User: How can a small helical binder suit a surface that mixes positively charged side chains with exposed hydrophobic patches? The target is nucleoid protein MC1 from Halobacteria.

Target sequence: MVREDGKRNFALRDTDGTEDSVFSGSTPRQAALKAARRLESVGESEDAAPRSEIRLREKGTDKVHVYEAWAWESNSPDDKPDWMPAEITQANVAKQGIEHLESR

Starting binder: SLEEEDAYDDAHEGTKEGDMRELRRLTRRLAKKSKRAARWMRRLLANPKYSPNYIMNLFDMEEAHVEAELRARAAQ

Co-folded model of the target and the binder:
Amino acid sequence: MVREDGKRNFALRDTDGTEDSVFSGSTPRQAALKAARRLESVGESEDAAPRSEIRLREKGTDKVHVYEAWAWESNSPDDKPDWMPAEITQANVAKQGIEHLESR
Amino acid sequence: SLEEEDAYDDAHEGTKEGDMRELRRLTRRLAKKSKRAARWMRRLLANPKYSPNYIMNLFDMEEAHVEAELRARAAQ
């Protein structure tokens, strides 16, 4: 695993162990928030947001970070840059634990 | 060390303190790529209206935009 720009790469694991998506972050939490914003189910508010589980393996390790994740529709700040849409997807995550893959 | 930073981040996972520390670190790195983007991030961080979690979400969008601009210029 190679750290680029001081960032760490995390592979999103499916239930069968497939790793098709990669999210970068300086921490597992930053990567988890990025993955959470890609969730199919998005609430109208944080309180209405469905909860999901995401698993992120730090590439180059057997360490899997497990988060509860949820996302909802939110508004951009008043002084947003012109390219940013007025409505955005916001997410939050809660750490559930760390799992280690079996050694071979 | 990276292990000591991971332990600190784990202990402060999801807290205001942890998110603020992370955002300050991320903003310093962003400034190397775009001074304008970093200035906007610092203005958001200074505004008590916005929670650290909200700003974390905006940072990712700003960073992605800056990186896309840099990639587009490099491809010309």

Reply: It has to balance charge pairing, hydrogen bonding and nonpolar packing. All structures and binding outcomes here are computed, not measured. Each mutant is built on and compared with the reference, the best binder so far. Mutations are always in the binder.

User: What happens with tyrosine in place of Asp19 and histidine in place of Arg25?

Reply: Predicted binding is essentially unchanged, so the start remains the reference. Tyrosine trades a salt bridge with target Arg29 for packing against it, which may compensate. Histidine gives up only a glancing contact with target Thr27.

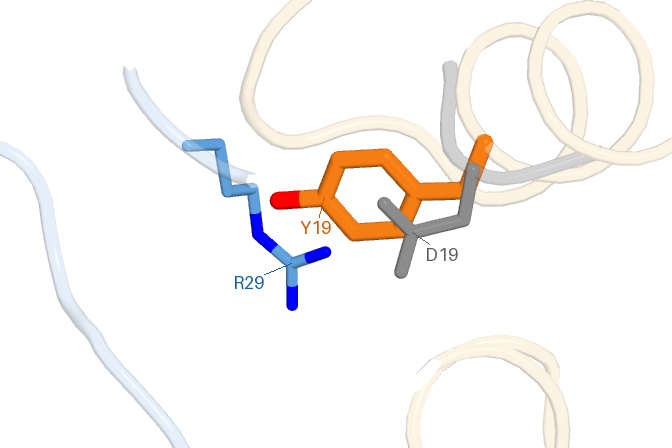
Tyrosine in place of Asp19 beside target Arg29, with the old side chain gray, the new orange and the target blue. The close-ups each come from a single predicted structure, whose polar contacts are dashed; some don't hold up in repeat predictions, and the text doesn't count them.

User: And phenylalanine in place of Leu58, with leucine in place of Glu63?

Reply: The pair is computed to be neutral. Phenylalanine keeps leucine's contacts with target Pro77 and Met84 and adds Ser76 and Ile88, while position 63 loses its salt bridge to target Lys7.

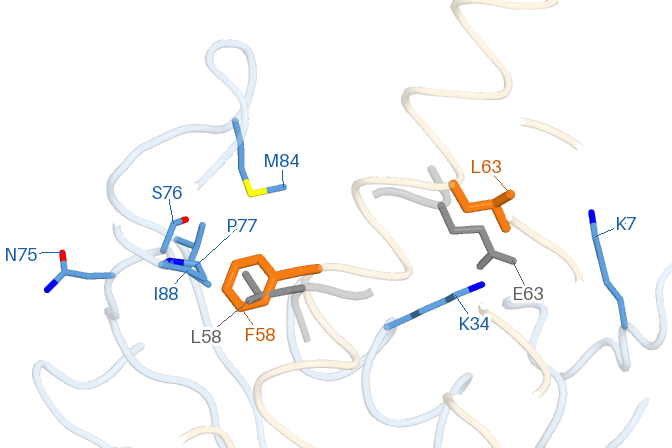
Phenylalanine in place of Leu58 and leucine in place of Glu63, with target Lys7, Pro77 and Met84.

User: What about tryptophan in place of Glu13 and glutamine in place of Asn57?

Reply: Predicted binding is reduced. Tryptophan rests on target Thr27, abandoning glutamate's hydrogen bond to target Tyr67. Glutamine, one carbon longer than asparagine, loses the hydrogen bonds to target Arg37 and the Ala91 backbone. Either mutation could be responsible.

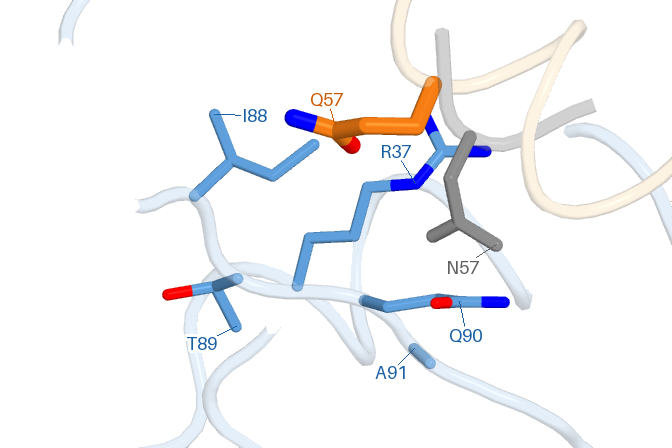
Glutamine in place of Asn57, with target Arg37 and Ala91.

User: Tyrosine in place of the binder's Arg29, and tryptophan in place of Asp60?

Reply: This mutant is less likely to bind, by the model. Position 29 has little contact before or after. Tryptophan lies against target Gln30, Lys34 and Arg37 without aspartate's hydrogen bond and salt bridge, suggesting that bulk is a poor substitute on this polar patch.

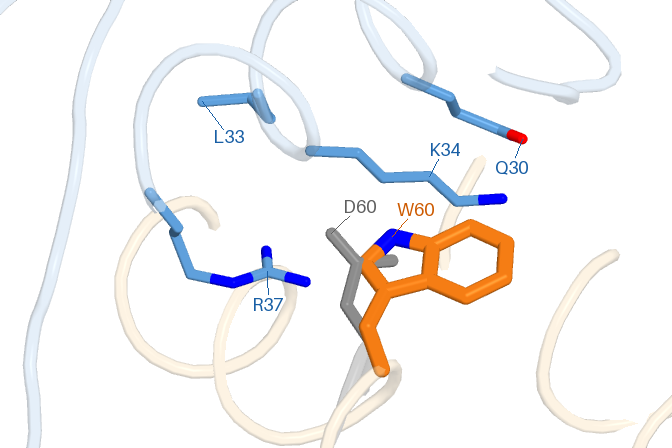
Tryptophan in place of Asp60, with target Gln30, Lys34 and Arg37.

User: How about valine in place of Asp19 and histidine in place of Asn57?

Reply: They are computed to be unfavorable. Valine loses the salt bridge and hardly reaches target Arg29. Histidine keeps a hydrogen bond to target Arg37 and packs more widely, but bonds to the target backbone at Thr89 instead of Ala91. That shift may matter, though valine's effect cannot be separated.

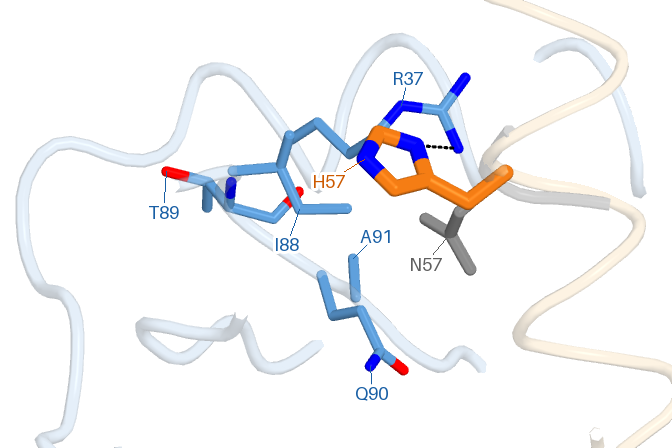
Histidine in place of Asn57, with target Arg37, Thr89 and Ala91.

User: Isoleucine in place of Leu2, with leucine in place of Glu63?

Reply: Predicted binding stays about level. Leu2 only grazes target Arg8, whereas isoleucine settles against target Val2 and Arg3. The salt bridge to target Lys7 again disappears without evident net cost.

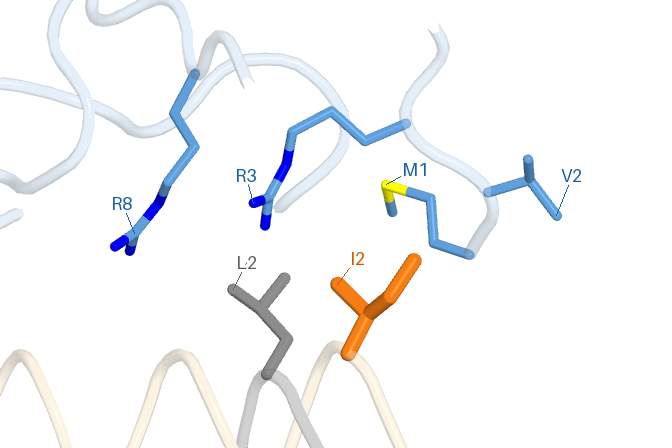
Isoleucine in place of Leu2, with target Val2, Arg3 and Arg8.

User: What of alanine in place of Asp6 and isoleucine in place of Asn53?

Reply: Predicted binding is improved, and this mutant becomes the reference. Isoleucine exchanges a hydrogen bond to the target's Ala91 backbone for packing against its Leu33 and Asn92. Alanine removes a salt bridge with target Arg8, but also a like charge near target Glu58. Nonpolar contact, relieved repulsion or both may help.

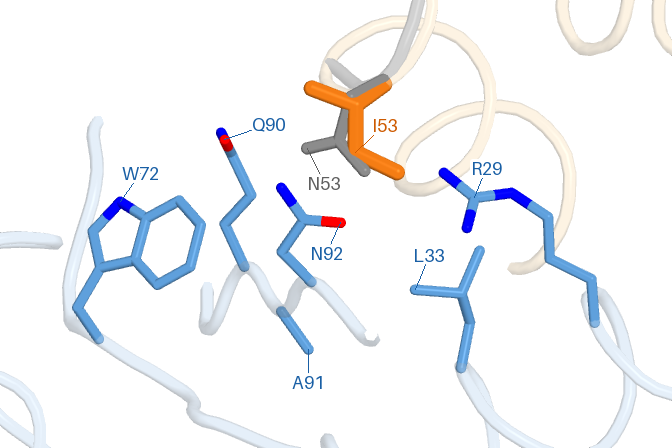
Isoleucine in place of Asn53, with target Leu33, Ala91 and Asn92.

User: Serine in place of Tyr54 and tryptophan in place of Leu58?

Reply: The mutant is about as likely to bind, by the model. Serine loses tyrosine's contacts with target Asn75 and Pro77 but hydrogen-bonds to target Gln90. Tryptophan covers target Ser76 and Pro77, leaving Met84, and may make up for the missing ring.

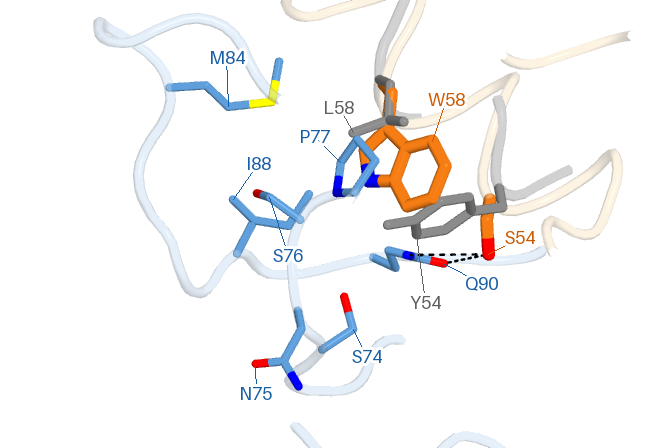
Serine in place of Tyr54 and tryptophan in place of Leu58, with target Pro77 and Gln90.

User: And tryptophan in place of Asp19, again with serine in place of Tyr54?

Reply: Predicted binding is reduced. Tryptophan lies against target Arg29 and Leu33 with no salt bridge, and serine now only brushes target Gln90. Losing Tyr54 may cost more without a larger residue at 58, although position 19 could also contribute.

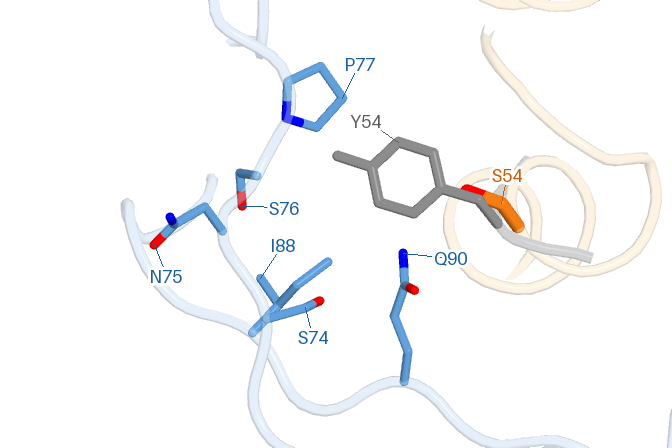
Serine in place of Tyr54, with target Asn75, Pro77 and Gln90.

User: What about glutamine in place of Asp19 and valine in place of Glu22?

Reply: This mutant is more likely to bind, by the model, and is the new reference. Glutamine packs against target Arg29 instead of pairing charges, and valine gives up hydrogen bonds to target Ser26 and Thr27. These local changes don't explain the gain, though elsewhere binder Asp10 acquires a salt bridge with target Arg8.

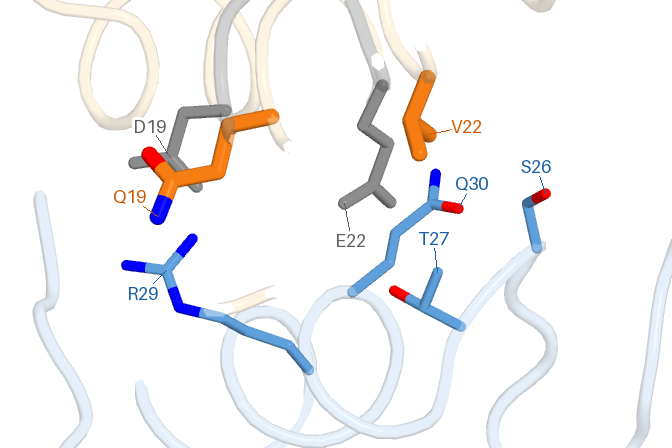
Glutamine in place of Asp19 and valine in place of Glu22, with target Ser26, Thr27 and Arg29.

User: Asparagine in place of Glu3 and isoleucine in place of Leu26?

Reply: Predicted binding is unchanged, plausibly because both are peripheral. Position 3 goes from no lasting contact to skimming target Val2, and either side chain at 26 scarcely reaches target Ser26 and Gln30.

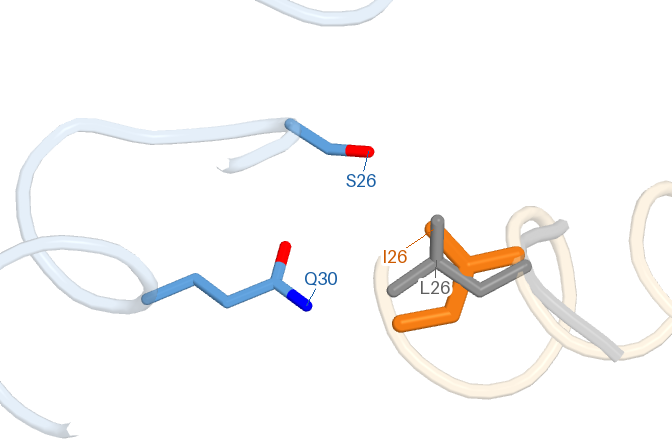
Isoleucine in place of Leu26, with target Ser26 and Gln30.

User: How do histidine in place of Leu2 and tyrosine in place of Leu58 fare?

Reply: They are computed to be neutral. Histidine loses leucine's packing against target Glu4. Tyrosine stays on target Pro77 and swaps Met84 for Ile88, so position 58 seems to accept aromatic rings without clear benefit.

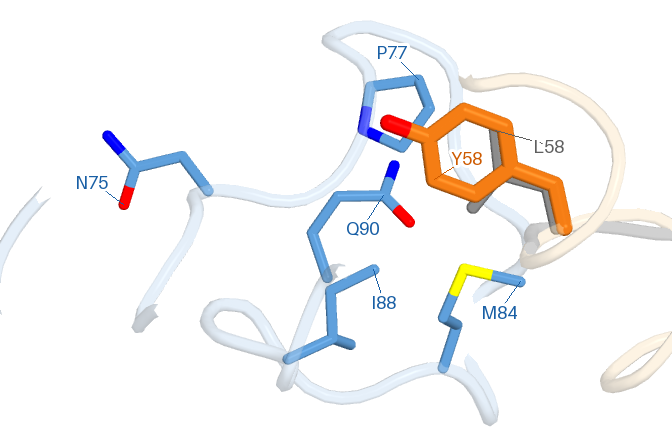
Tyrosine in place of Leu58, with target Pro77, Met84 and Ile88.

User: Asparagine in place of Glu63 and glutamine in place of His65?

Reply: Predicted binding holds steady. Asparagine drops the salt bridge to target Lys7, perhaps worth little when exposed to water, and glutamine leans on target Trp83 as histidine does.

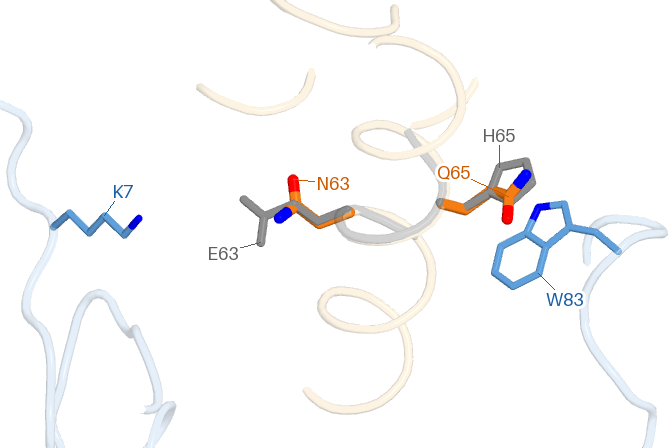
Asparagine in place of Glu63 and glutamine in place of His65, with target Lys7 and Trp83.

User: And methionine in place of Gln19, with asparagine in place of Asp60?

Reply: Binding is about equally likely, by the model, so neither is kept. Methionine, like glutamine, lies against target Arg29. Asparagine loses the salt bridge to target Arg37 but adds a hydrogen bond to the target's Gln30 backbone, possibly an even trade.

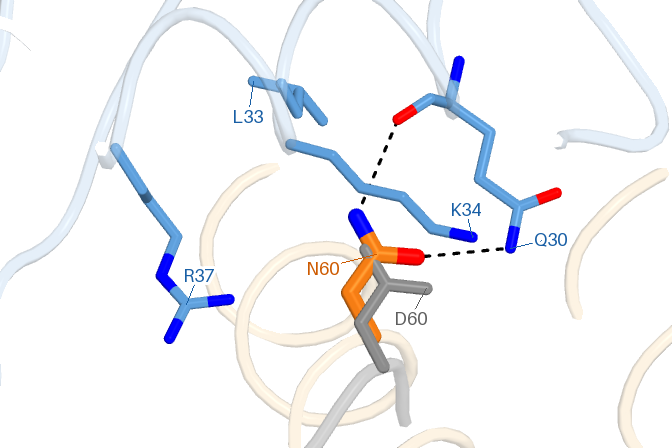
Asparagine in place of Asp60, with target Gln30, Lys34 and Arg37.

User: Aspartate in place of Ile53 and valine in place of Glu62?

Reply: Predicted binding is much the same. Ile53 sits only loosely against the target in this reference, and aspartate finds a salt bridge with target Arg29, so the position may tolerate either chemistry. Valine makes firmer contact with target Trp83 than glutamate does.

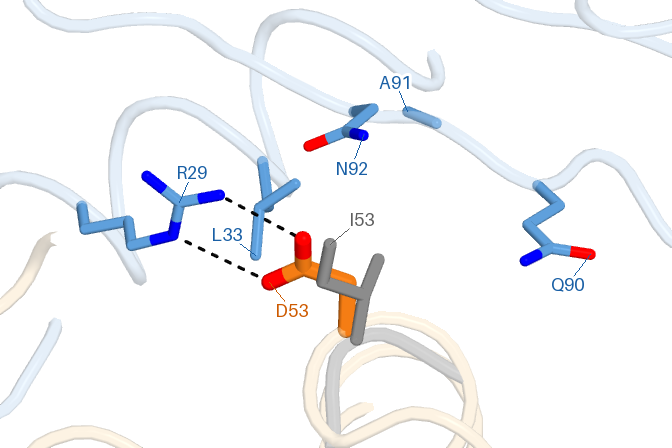
Aspartate in place of Ile53, with target Arg29 and Leu33.

User: What about valine in place of Ile53 and asparagine in place of Asp60?

Reply: The pair is computed to be favorable, and this mutant becomes the reference. The smaller valine nestles against target Leu33 and Asn92, which isoleucine only grazes. Asparagine keeps contact with target Gln30 and Lys34 but loses Arg37, which binder Met61 now packs against. Since asparagine brings no gain alongside Met19, valine may be the difference, but it is never tested alone.

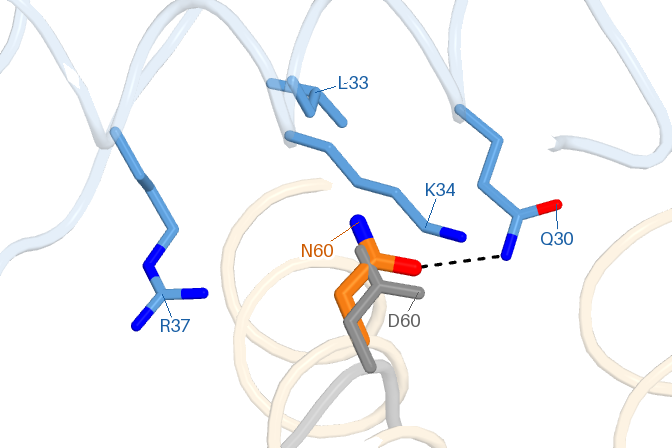
Asparagine in place of Asp60, with target Gln30, Leu33, Lys34 and Arg37.

User: Glutamine in place of Leu26 and isoleucine in place of Trp40?

Reply: Predicted binding is about unchanged, and the reference stands. Trp40 spans target Pro77, Lys80, Pro81 and Met84 and hydrogen-bonds to Asp79, whereas isoleucine retains only Pro81. Glutamine's new hydrogen bond to target Ser26 may offset that loss.

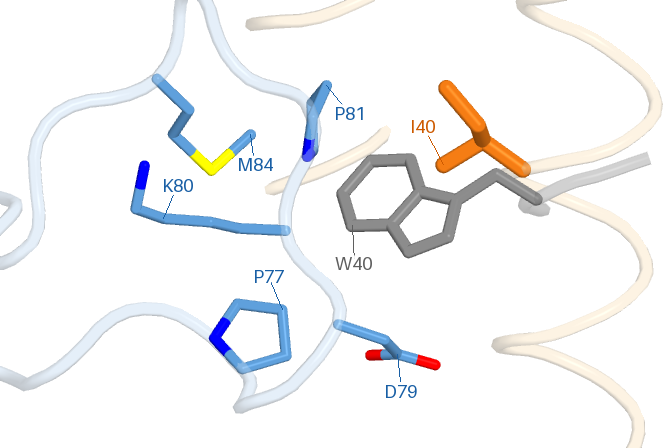
Isoleucine in place of Trp40, with target Pro77, Asp79 and Pro81.

User: Which design is best overall?

Reply: The one carrying Ala6, Gln19, Val22, Val53 and Asn60. It is far more likely to bind than the start, by the model, and its interface is predicted with confidence.

Final sequence: SLEEEAAYDDAHEGTKEGQMRVLRRLTRRLAKKSKRAARWMRRLLANPKYSPVYIMNLFNMEEAHVEAELRARAAQ

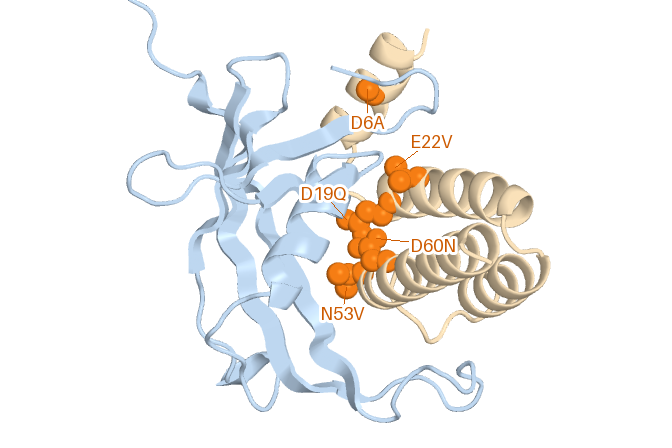
The final complex, with the target pale blue, the binder pale orange and side chains that differ from the start as orange spheres.

User: So what does this target want from a binder?

Reply: The predictions favor an interface carried largely by the binder's fourth helix. Nonpolar Val53 and Met56 cover target Leu33, while Leu58 and Met61, joined by Trp40 from the third helix, cover the patch around target Pro77 and Met84.

Compact polar side chains appear to suit the positions between: Asn57 bonds to the target's Ala91 backbone, and Asn60 to its Gln30. Further hydrogen bonds run from binder Glu13 to target Tyr67 and from binder Tyr54 to the target's Asn75 backbone. Despite the site's positive charges, the favored design has neutral residues at 6, 19, 22 and 60, so not every salt bridge needs preserving.

The predictions argue against enlarging Asn57, placing tryptophan at 13, 19 or 60, or shrinking Tyr54 without compensation nearby. Each of these cautions is an inference from paired mutations.